# Mutating an antibody Fv against a Halopseudomonas xinjiangensis peptidase

The target was a peptidase from Halopseudomonas xinjiangensis, possibly a single domain of it.

Target sequence: MRCALLGALFCWPAFTYAGRDIGQDEALRLVEQGTIESLNVLIADALERFPGRFLQAELELDDGRYIYEIEIVTQERRVMELEYDAATRELLDVDEDD

Starting Fv, with heavy (H:) and light (L:) chains each numbered sequentially: VH: QVQLVQSGAEVKKPGASVKVSCKASGYNFLEHYMNWVRQAPGQGLEWIGWIGIDVGVTKYNEKFKGRVTMTRDTSISTAYMELSRLRSDDTAVYYCATSLRLPHGALDYWGQGTLVTVSS VL: DIQMTQSPSSLSASVGDRVTITCKASQNIRKYLAWFQQKPGKAPKALIYSADKLQSGVPSRFSGSGSGTDFTLTISSLQPEDFATYYCQQGKRKPYTFGQGTKLEIK

This is the structural model for those sequences.
Amino acid sequence: MRCALLGALFCWPAFTYAGRDIGQDEALRLVEQGTIESLNVLIADALERFPGRFLQAELELDDGRYIYEIEIVTQERRVMELEYDAATRELLDVDEDD
Amino acid sequence: QVQLVQSGAEVKKPGASVKVSCKASGYNFLEHYMNWVRQAPGQGLEWIGWIGIDVGVTKYNEKFKGRVTMTRDTSISTAYMELSRLRSDDTAVYYCATSLRLPHGALDYWGQGTLVTVSS
Amino acid sequence: DIQMTQSPSSLSASVGDRVTITCKASQNIRKYLAWFQQKPGKAPKALIYSADKLQSGVPSRFSGSGSGTDFTLTISSLQPEDFATYYCQQGKRKPYTFGQGTKLEIK
């Protein structure tokens, strides 16, 4: 279940089955270590680009690069999948539902 | 324990419509997408589209746009795919499939398939 | 659309052989590549996701490798139950597309 809390804390996105993705605890450690940016920073950037509602996100490691994959639904009811370099905040890809 | 159970085989005449159902269990149906894929006899696999169950948003392969409608009934954890104006080359096994992780293009769990035969 | 090209289209092998099947994407799909096994009259069964991650319950003799455009499925020691058709599928860009399949037959 996806949620946000006012203030500094929000719910990490819904279920990651065992051993497939970087888990929530590891993601939090990476943010605390400064290895990657907070997911909230990237969600805010995604919604500024495409106004709508956050659906879910995953963190993955791809060839030594941490990637946030962020899914949103726009006000026009399009599902957008955005990929960010989690360390640099660079938007790497946008897959539009049109 | 994820299970997708589809409706039974159908025989249709050209010009008719078919609606295939896919009942899901063993996971949170609302949180994921249902994909539909078909396979003509002796042929490969072809993605038809998906429906995001919670938001109700659909994406269709352009090949089927205008003839396919995907819906769901969340009260019975069931997804539907309707294909209209059937032609003989729509004869295929139709599968529902889902993934519980991103990206939704990975299809980890499959229904048993529904044979749709279109003949005069 | 992203085209997925498998090779070979078919091959014959003996039990105990090491088998490799390749899949080439027409565009960079990073690691968003899955492998499926299908036996006649059955639904496809997922084997590998994210190019190299083994699905739960799949024997460890199956492995995947690759990133970008070139991907390989390897069966390290072929078993009788492995004779089937194998498909790759990209999940990077809609429409999600499959390779044409590779039929693995008993020699």

All structures and binding effects described here were computed, and none was measured.

## Round 1: H:Y33I, L:Y32I and L:Y49E

This round replaced three tyrosines. H:Tyr33 had hydrogen-bonded to target Glu71, L:Tyr32 had done so to target Glu60 and Glu83, and the framework residue L:Tyr49 had grazed target Gly19.

The combination was predicted to be strongly deleterious, and no reliable pose emerged. Removing hydrogen-bond donors while adding a carboxylate probably suited this acidic surface poorly, though no single mutation could be blamed.

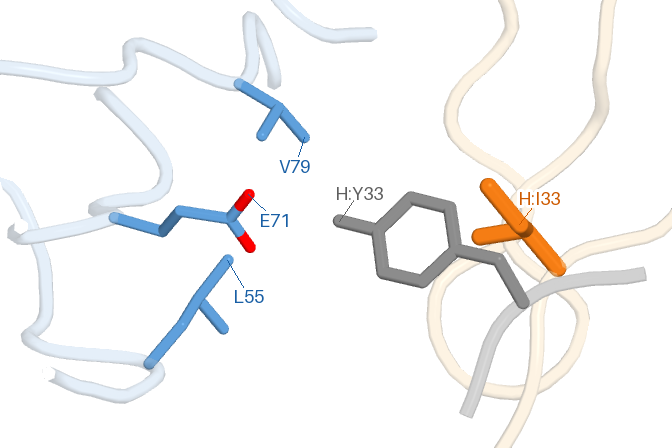
H:Y33I beside target Leu55, Glu71 and Val79, with the old side chain gray, the new one orange and target residues blue. Throughout, dashed lines are the polar contacts of just the one model drawn; the text counts only contacts that most of the models share.

## Round 2: H:L100F

In CDR-H3, H:Leu100, which rested against target Tyr17, became phenylalanine.

Predicted binding improved, and the variant became the parent sequence. The ring only brushed target Arg20 and Glu58, but H:Arg101 now contacted target Arg20, H:Leu102 reached target Glu71, and L:Tyr32 hydrogen-bonded to target Glu69. The benefit may therefore have come from repositioning the loop.

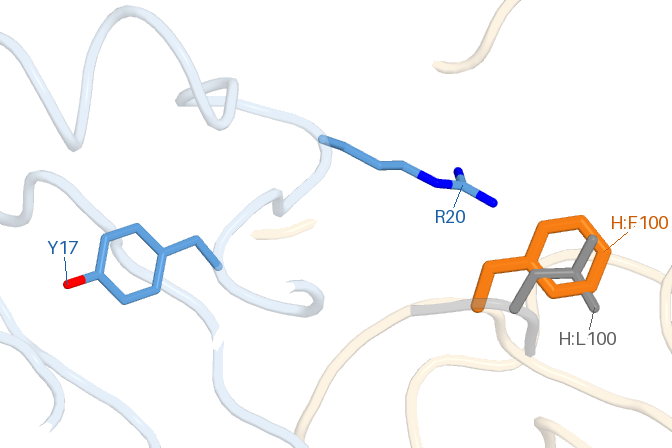
H:L100F with target Tyr17 and Arg20.

## Round 3: L:Y32R

Arginine replaced L:Tyr32 in CDR-L1, a hydrogen-bond partner of target Glu69 and Glu83.

The mutation was predicted to be neutral and was not kept. L:Arg32 formed salt bridges with target Glu60, Glu69 and Glu83, while L:Lys31 switched from target Glu60 to Asp63. The new charge may have largely redistributed existing interactions.

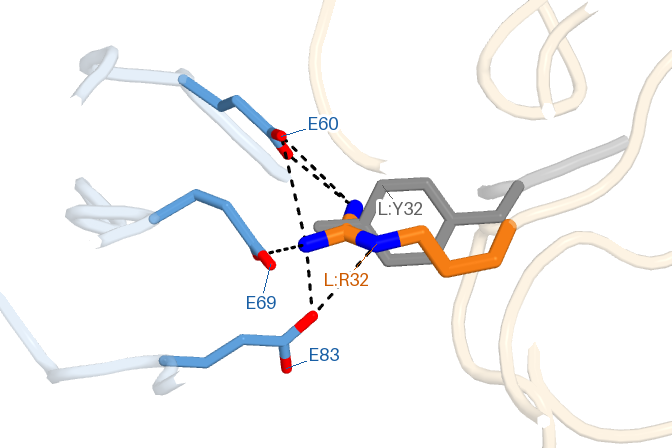
L:Y32R with target Glu60, Glu69 and Glu83.

## Round 4: H:V55I, H:P103L and L:Y32H

H:Val55 in CDR-H2 had touched target Leu55, with a backbone hydrogen bond to target Arg77. H:Pro103 had only skimmed target Glu69 and Glu81, and L:Tyr32 had bonded to target Glu69 and Glu83.

The variant outperformed the parent sequence in silico and replaced it. H:Ile55 kept the same contacts, H:Leu103 lay against target Ala57, Glu69, Glu71 and Glu81, and L:His32 made only light contact. L:Arg30 gained salt bridges to target Glu60 and Glu69, although H:Tyr33 and H:Leu102 lost hydrogen bonds. Fuller packing and better charge pairing were both plausible causes, but the mutations were not separated.

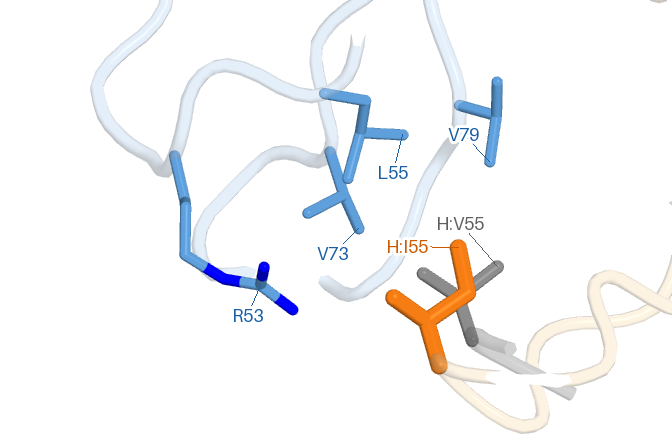
H:V55I with target Arg53, Leu55, Val73 and Val79.

## Round 5: H:H104S, L:Y49V and L:K53R

H:His104 had hydrogen-bonded to target Glu58 and Glu60. L:Tyr49 and L:Lys53 had leaned on a target loop, at Arg20 and Asp21 respectively.

Together the mutations were predicted to impair binding. L:Arg53 formed a salt bridge with target Asp21, but H:Ser104 and L:Val49 held no lasting contact, and the pose shifted. The shorter side chains probably could not reach their former partners.

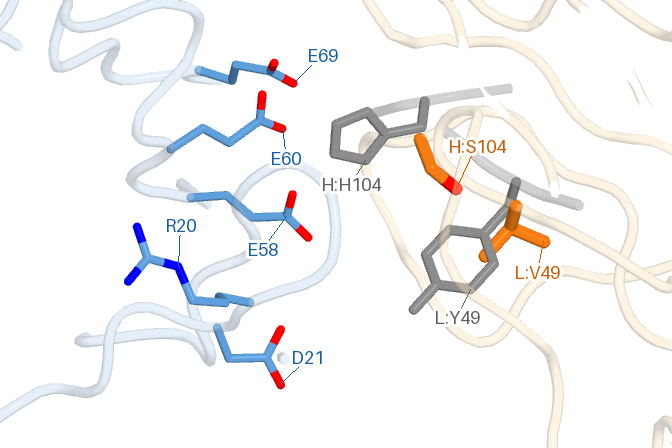
H:H104S and L:Y49V with target Arg20, Asp21, Glu58, Glu60 and Glu69.

## Round 6: H:V57I, H:L102I and H:L103I

Isoleucine replaced H:Val57, which touched target Arg77 and Val79; H:Leu102, which touched target Glu71; and H:Leu103, which covered target Ala57, Glu69, Glu71 and Glu81.

Predicted binding was essentially unchanged, so the parent sequence stayed. H:Ile57 kept its partners, H:Ile102 moved to target Gln56, Ala57 and Glu58, and H:Ile103 retained target Glu69 and Glu81. Similar aliphatic shapes appeared to be tolerated.

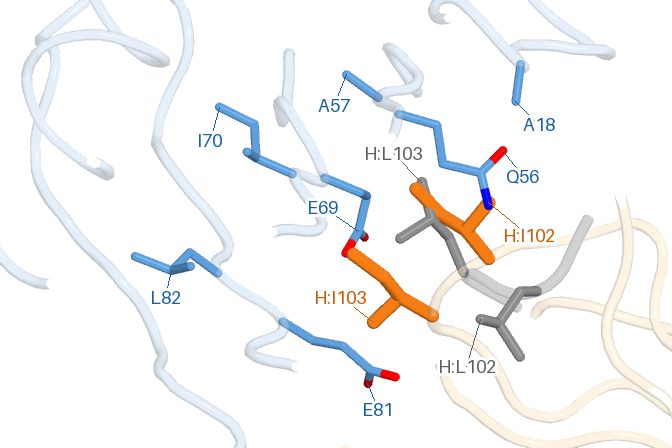
H:L102I and H:L103I with target Ala18, Gln56, Ala57, Glu69, Ile70, Glu81 and Leu82.

## Round 7: H:K59G, H:L103E and L:R93F

H:Lys59 had formed a salt bridge with target Asp97, and L:Arg93 in CDR-L3 had paired with target Asp93 and Asp95. H:Leu103 had sat among target Glu69, Glu71 and Glu81.

This variant underperformed severely in silico and could not be placed with confidence. Electrostatics offered a likely reason, since it removed positive charges and put a negative one among glutamates.

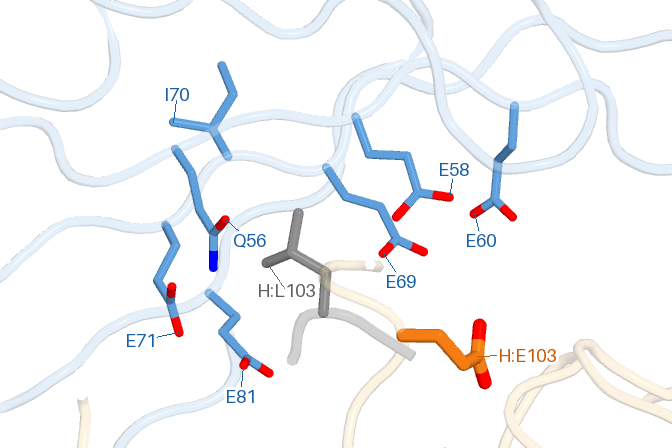
H:L103E with target Gln56, Glu58, Glu60, Glu69, Ile70, Glu71 and Glu81.

## Round 8: H:H104N, L:Y49E and L:R93E

Asparagine replaced H:His104, the partner of target Glu58 and Glu60. Glutamates replaced L:Tyr49, beside target Arg20, and L:Arg93, which bridged target Asp93 and Asp95.

Predicted binding was greatly reduced, with no dependable pose to inspect. Reversing the charge opposite the aspartates plausibly caused repulsion, though the other mutations may have contributed.

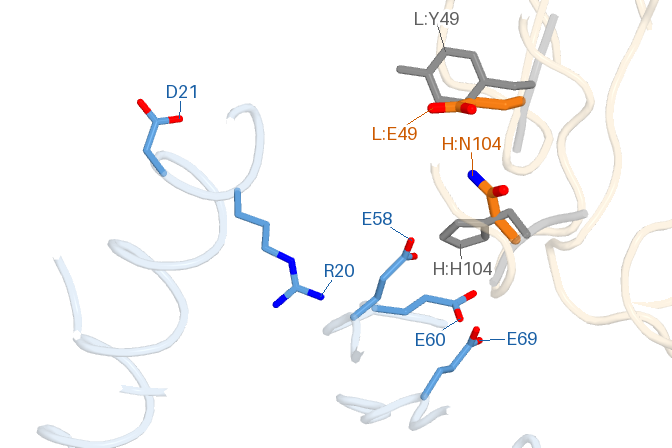
H:H104N and L:Y49E with target Arg20, Asp21, Glu58, Glu60 and Glu69.

## Round 9: H:V57P, L:H32R and L:K94G

H:Val57 had contacted target Arg77 and Val79, and L:His32 had lightly touched target Glu60, Glu69 and Glu83. L:Lys94 had formed salt bridges with target Glu81 and Asp95.

The set was predicted to be highly deleterious, and its placement was uncertain. Beyond the loss of the lysine, proline may have distorted CDR-H2 and glycine may have loosened CDR-L3.

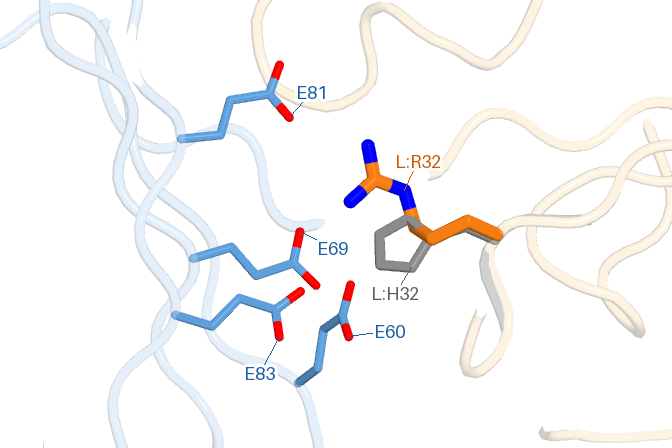
L:H32R, overlaid on the pose of the parent sequence, with target Glu60, Glu69, Glu81 and Glu83.

## Round 10: H:G52A

H:Gly52 in CDR-H2, which had no persistent target contact, became alanine.

The variant roughly matched the parent sequence in silico and was not adopted. Alanine made no stable contact either. H:Tyr33 regained its hydrogen bond to target Glu71 while H:Arg101 lost its packing against target Arg20, changes that may have offset each other.

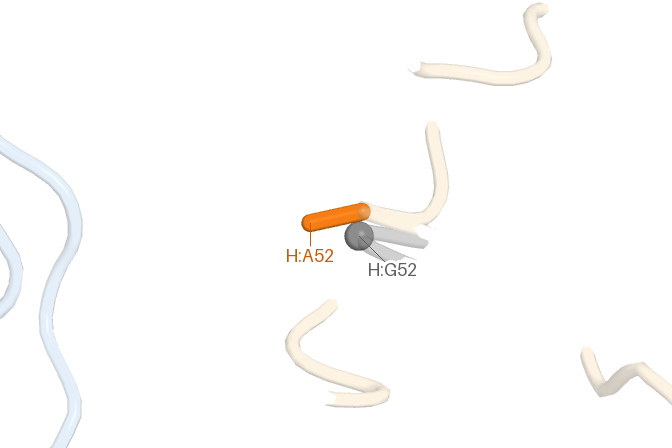
H:G52A, with no target residue near enough to draw.

## Round 11: H:Y33K, L:R93H and L:K94R

H:Tyr33 in CDR-H1 had rested on target Glu71. L:Arg93 had paired with target Asp93 and Asp95, and L:Lys94 with target Glu81 and Asp95.

Predicted binding was reduced. H:Lys33 formed a salt bridge with target Glu71, and L:Arg94 held target Asp95 and bonded to the backbone of target Val79. However, L:His93 scarcely reached the aspartates, and CDR-H2 lost contacts with target Arg77. The new interactions apparently did not cover the losses.

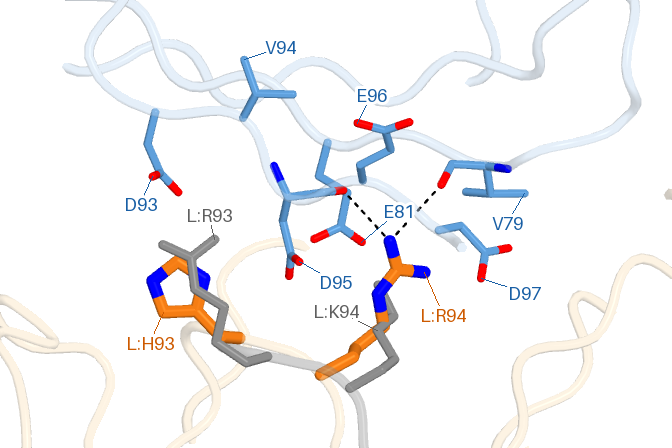
L:K94R and L:R93H with target Val79, Glu81 and Asp93 through Asp97.

## Round 12: H:Y33F

This mutation removed only the hydroxyl of H:Tyr33, whose side chain lay against target Glu71.

It was predicted to impair binding severely. H:Phe33 merely grazed target Leu55 and Glu71, while H:Leu103 gained contact with target Glu58. A polar tip probably suited the neighbouring carboxylate. Still, the tyrosine's hydrogen bond, seen in several other models, was absent in the parent sequence, so the contacts did not fully explain so large a drop.

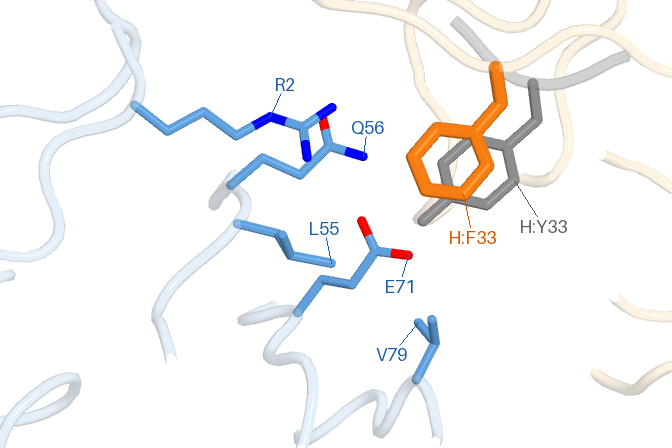
H:Y33F with target Arg2, Leu55, Gln56, Glu71 and Val79.

## Round 13: H:Y33H, H:L102Q and H:H104K

H:Tyr33 and H:Leu102 had both pressed against target Glu71, and H:His104 had bonded to target Glu58 and Glu60.

The triple mutant underperformed in silico. H:Lys104 gained a salt bridge to target Glu69, but H:His33 and H:Gln102 made only glancing contacts, and packing around target Arg20 was lost. Added charge seemed a poor substitute for close fit.

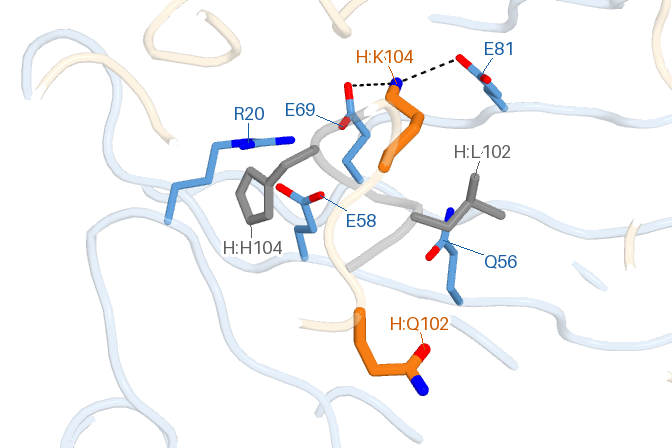
H:H104K and H:L102Q, with the old binder overlaid on the new pose, beside target Arg20, Gln56, Glu58, Glu69 and Glu81.

## Round 14: H:F100Y, H:L102M and L:K92R

H:Phe100 had no consistent target partner, H:Leu102 had touched target Glu71, and L:Lys92 had formed salt bridges with target Glu83 and Asp93.

These mutations were predicted to be deleterious. Yet H:Tyr100 hydrogen-bonded to target Gln56, H:Met102 spread across target Gln56, Glu58 and Glu69 through Glu71, and L:Arg92 preserved the salt bridges. H:Arg101 left target Arg20 and H:Leu103 left target Glu71, so loop rearrangement may have carried a cost, but the contacts gave no clear explanation.

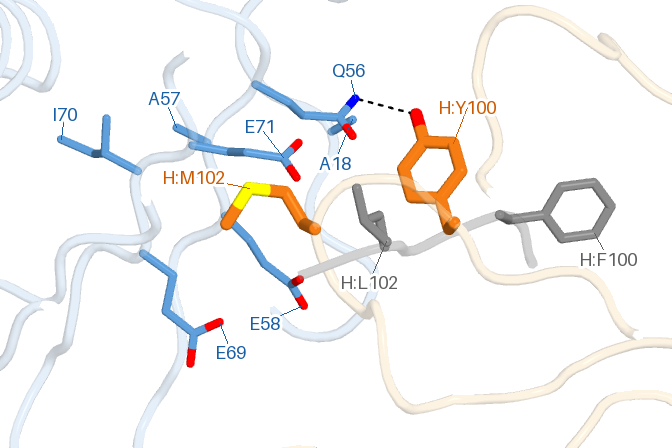
H:L102M and H:F100Y with target Ala18, Gln56 through Glu58, and Glu69 through Glu71.

## Round 15: L:K94G

Glycine replaced L:Lys94, the salt-bridge partner of target Glu81 and Asp95.

On its own, the mutation reduced predicted binding. L:Gly94 only brushed target Asp97, and H:Leu103 and L:Tyr49 lost packing contacts. The lysine's charge pairing probably mattered, although extra backbone flexibility could also have hurt.

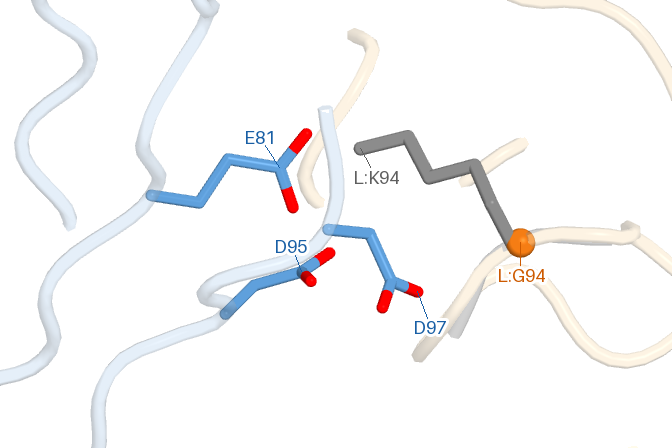
L:K94G with target Glu81, Asp95 and Asp97.

## Round 16: L:R93G

The adjacent L:Arg93, which paired with target Asp93 and Asp95, was changed to glycine.

In silico, this variant underperformed the parent sequence. L:Gly93 made no sustained contact, and L:Arg30 lost its salt bridges to target Glu60 and Asp62. The arginine may thus have helped seat the light chain as a whole.

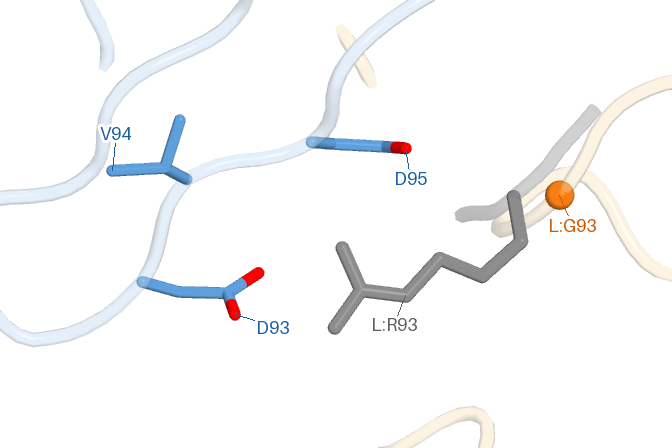
L:R93G with target Asp93, Val94 and Asp95.

## Round 17: H:G52A, H:G56D and L:K31N

Neither H:Gly52 nor L:Lys31 had a stable target contact in the parent sequence, and H:Gly56 had only just reached target Arg77.

The combination was predicted to be beneficial and became the parent sequence. H:Asp56 made a backbone hydrogen bond to target Arg77, L:Asn31 hydrogen-bonded to target Glu60, and H:Tyr33 recovered its bond to target Glu71. H:Ala52 remained out of contact. Because H:G52A alone had been neutral, the gain probably involved one or both of the other mutations.

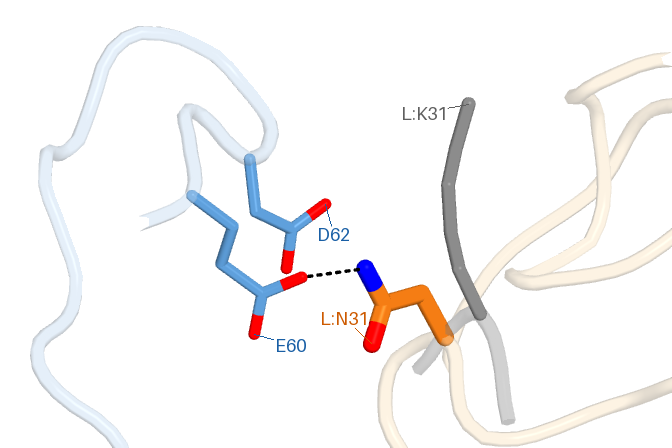
L:K31N with target Glu60 and Asp62.

## Round 18: H:F100W, L:H32R and L:K92H

H:Phe100 still lacked a steady partner. L:His32 now hydrogen-bonded to target Glu69 and Glu83, and L:Lys92 bridged target Glu83 and Asp93.

Predicted binding was sharply reduced. H:Trp100 skimmed target Arg20, L:Arg32 paired with target Glu69 and Glu83, and L:His92 hardly reached target Asp93 and Asp95. H:Tyr33 and H:Leu103 also lost packing. Since L:Arg32 had been tolerated in an earlier background, the missing lysine or the bulky tryptophan seemed the likelier cause.

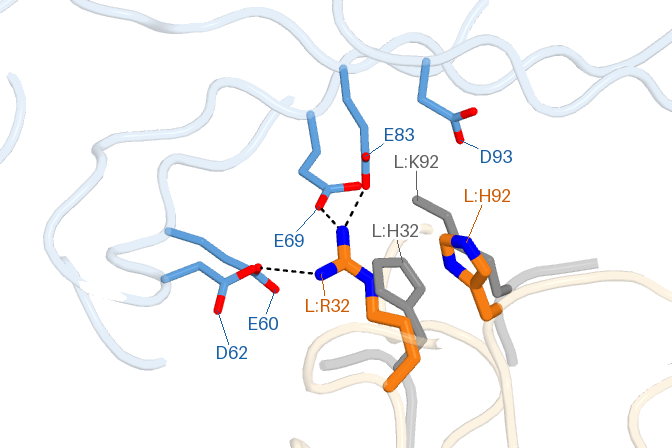
L:H32R and L:K92H with target Glu60, Asp62, Glu69, Glu83 and Asp93.

## The resulting design

The best design came from round 17 and far outperformed the starting Fv in silico, although its modelled interface was only moderately confident. It carried H:G52A, H:V55I, H:G56D, H:L100F, H:P103L, L:K31N and L:Y32H.

Final sequence: VH: QVQLVQSGAEVKKPGASVKVSCKASGYNFLEHYMNWVRQAPGQGLEWIGWIAIDIDVTKYNEKFKGRVTMTRDTSISTAYMELSRLRSDDTAVYYCATSFRLLHGALDYWGQGTLVTVSS VL: DIQMTQSPSSLSASVGDRVTITCKASQNIRNHLAWFQQKPGKAPKALIYSADKLQSGVPSRFSGSGSGTDFTLTISSLQPEDFATYYCQQGKRKPYTFGQGTKLEIK

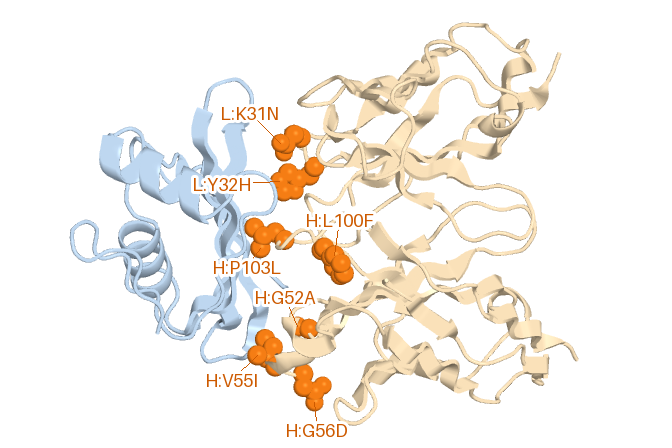
The final complex, with the target pale blue, the binder pale orange and side chains that differ from the start as orange spheres.

## What this target wanted from a binder

The predictions favored long, positively charged side chains facing the target's acidic strands. L:Lys92, L:Arg93 and L:Lys94 engaged target Glu81, Glu83, Asp93 and Asp95, and single mutations supported the importance of the latter two binder residues. L:Arg30 paired with target Glu60, Asp62, Glu69 and Glu83, H:Arg101 with target Glu58, and H:Lys59 with target Asp97. Hydrogen-bonding groups sufficed at L:Asn31 and L:His32.

On the heavy chain, the predictions favored H:Tyr33 against target Glu71, aliphatic side chains at H:102 and H:103, and histidine at H:104, though these CDR-H3 positions were only varied in combinations. Phenylalanine was preferred to leucine at H:100, apparently for indirect reasons. In CDR-H2, H:Trp50 and H:Ile55 covered the hydrophobic patch of target Leu55, Val73 and Val79, beside backbone hydrogen bonds to target Arg77.

The predictions argued against removing the H:Tyr33 hydroxyl, stripping basic residues from CDR-L3, or placing carboxylates opposite the acidic clusters. Extra salt bridges were no guarantee of better predicted binding, especially when existing packing was lost along the way.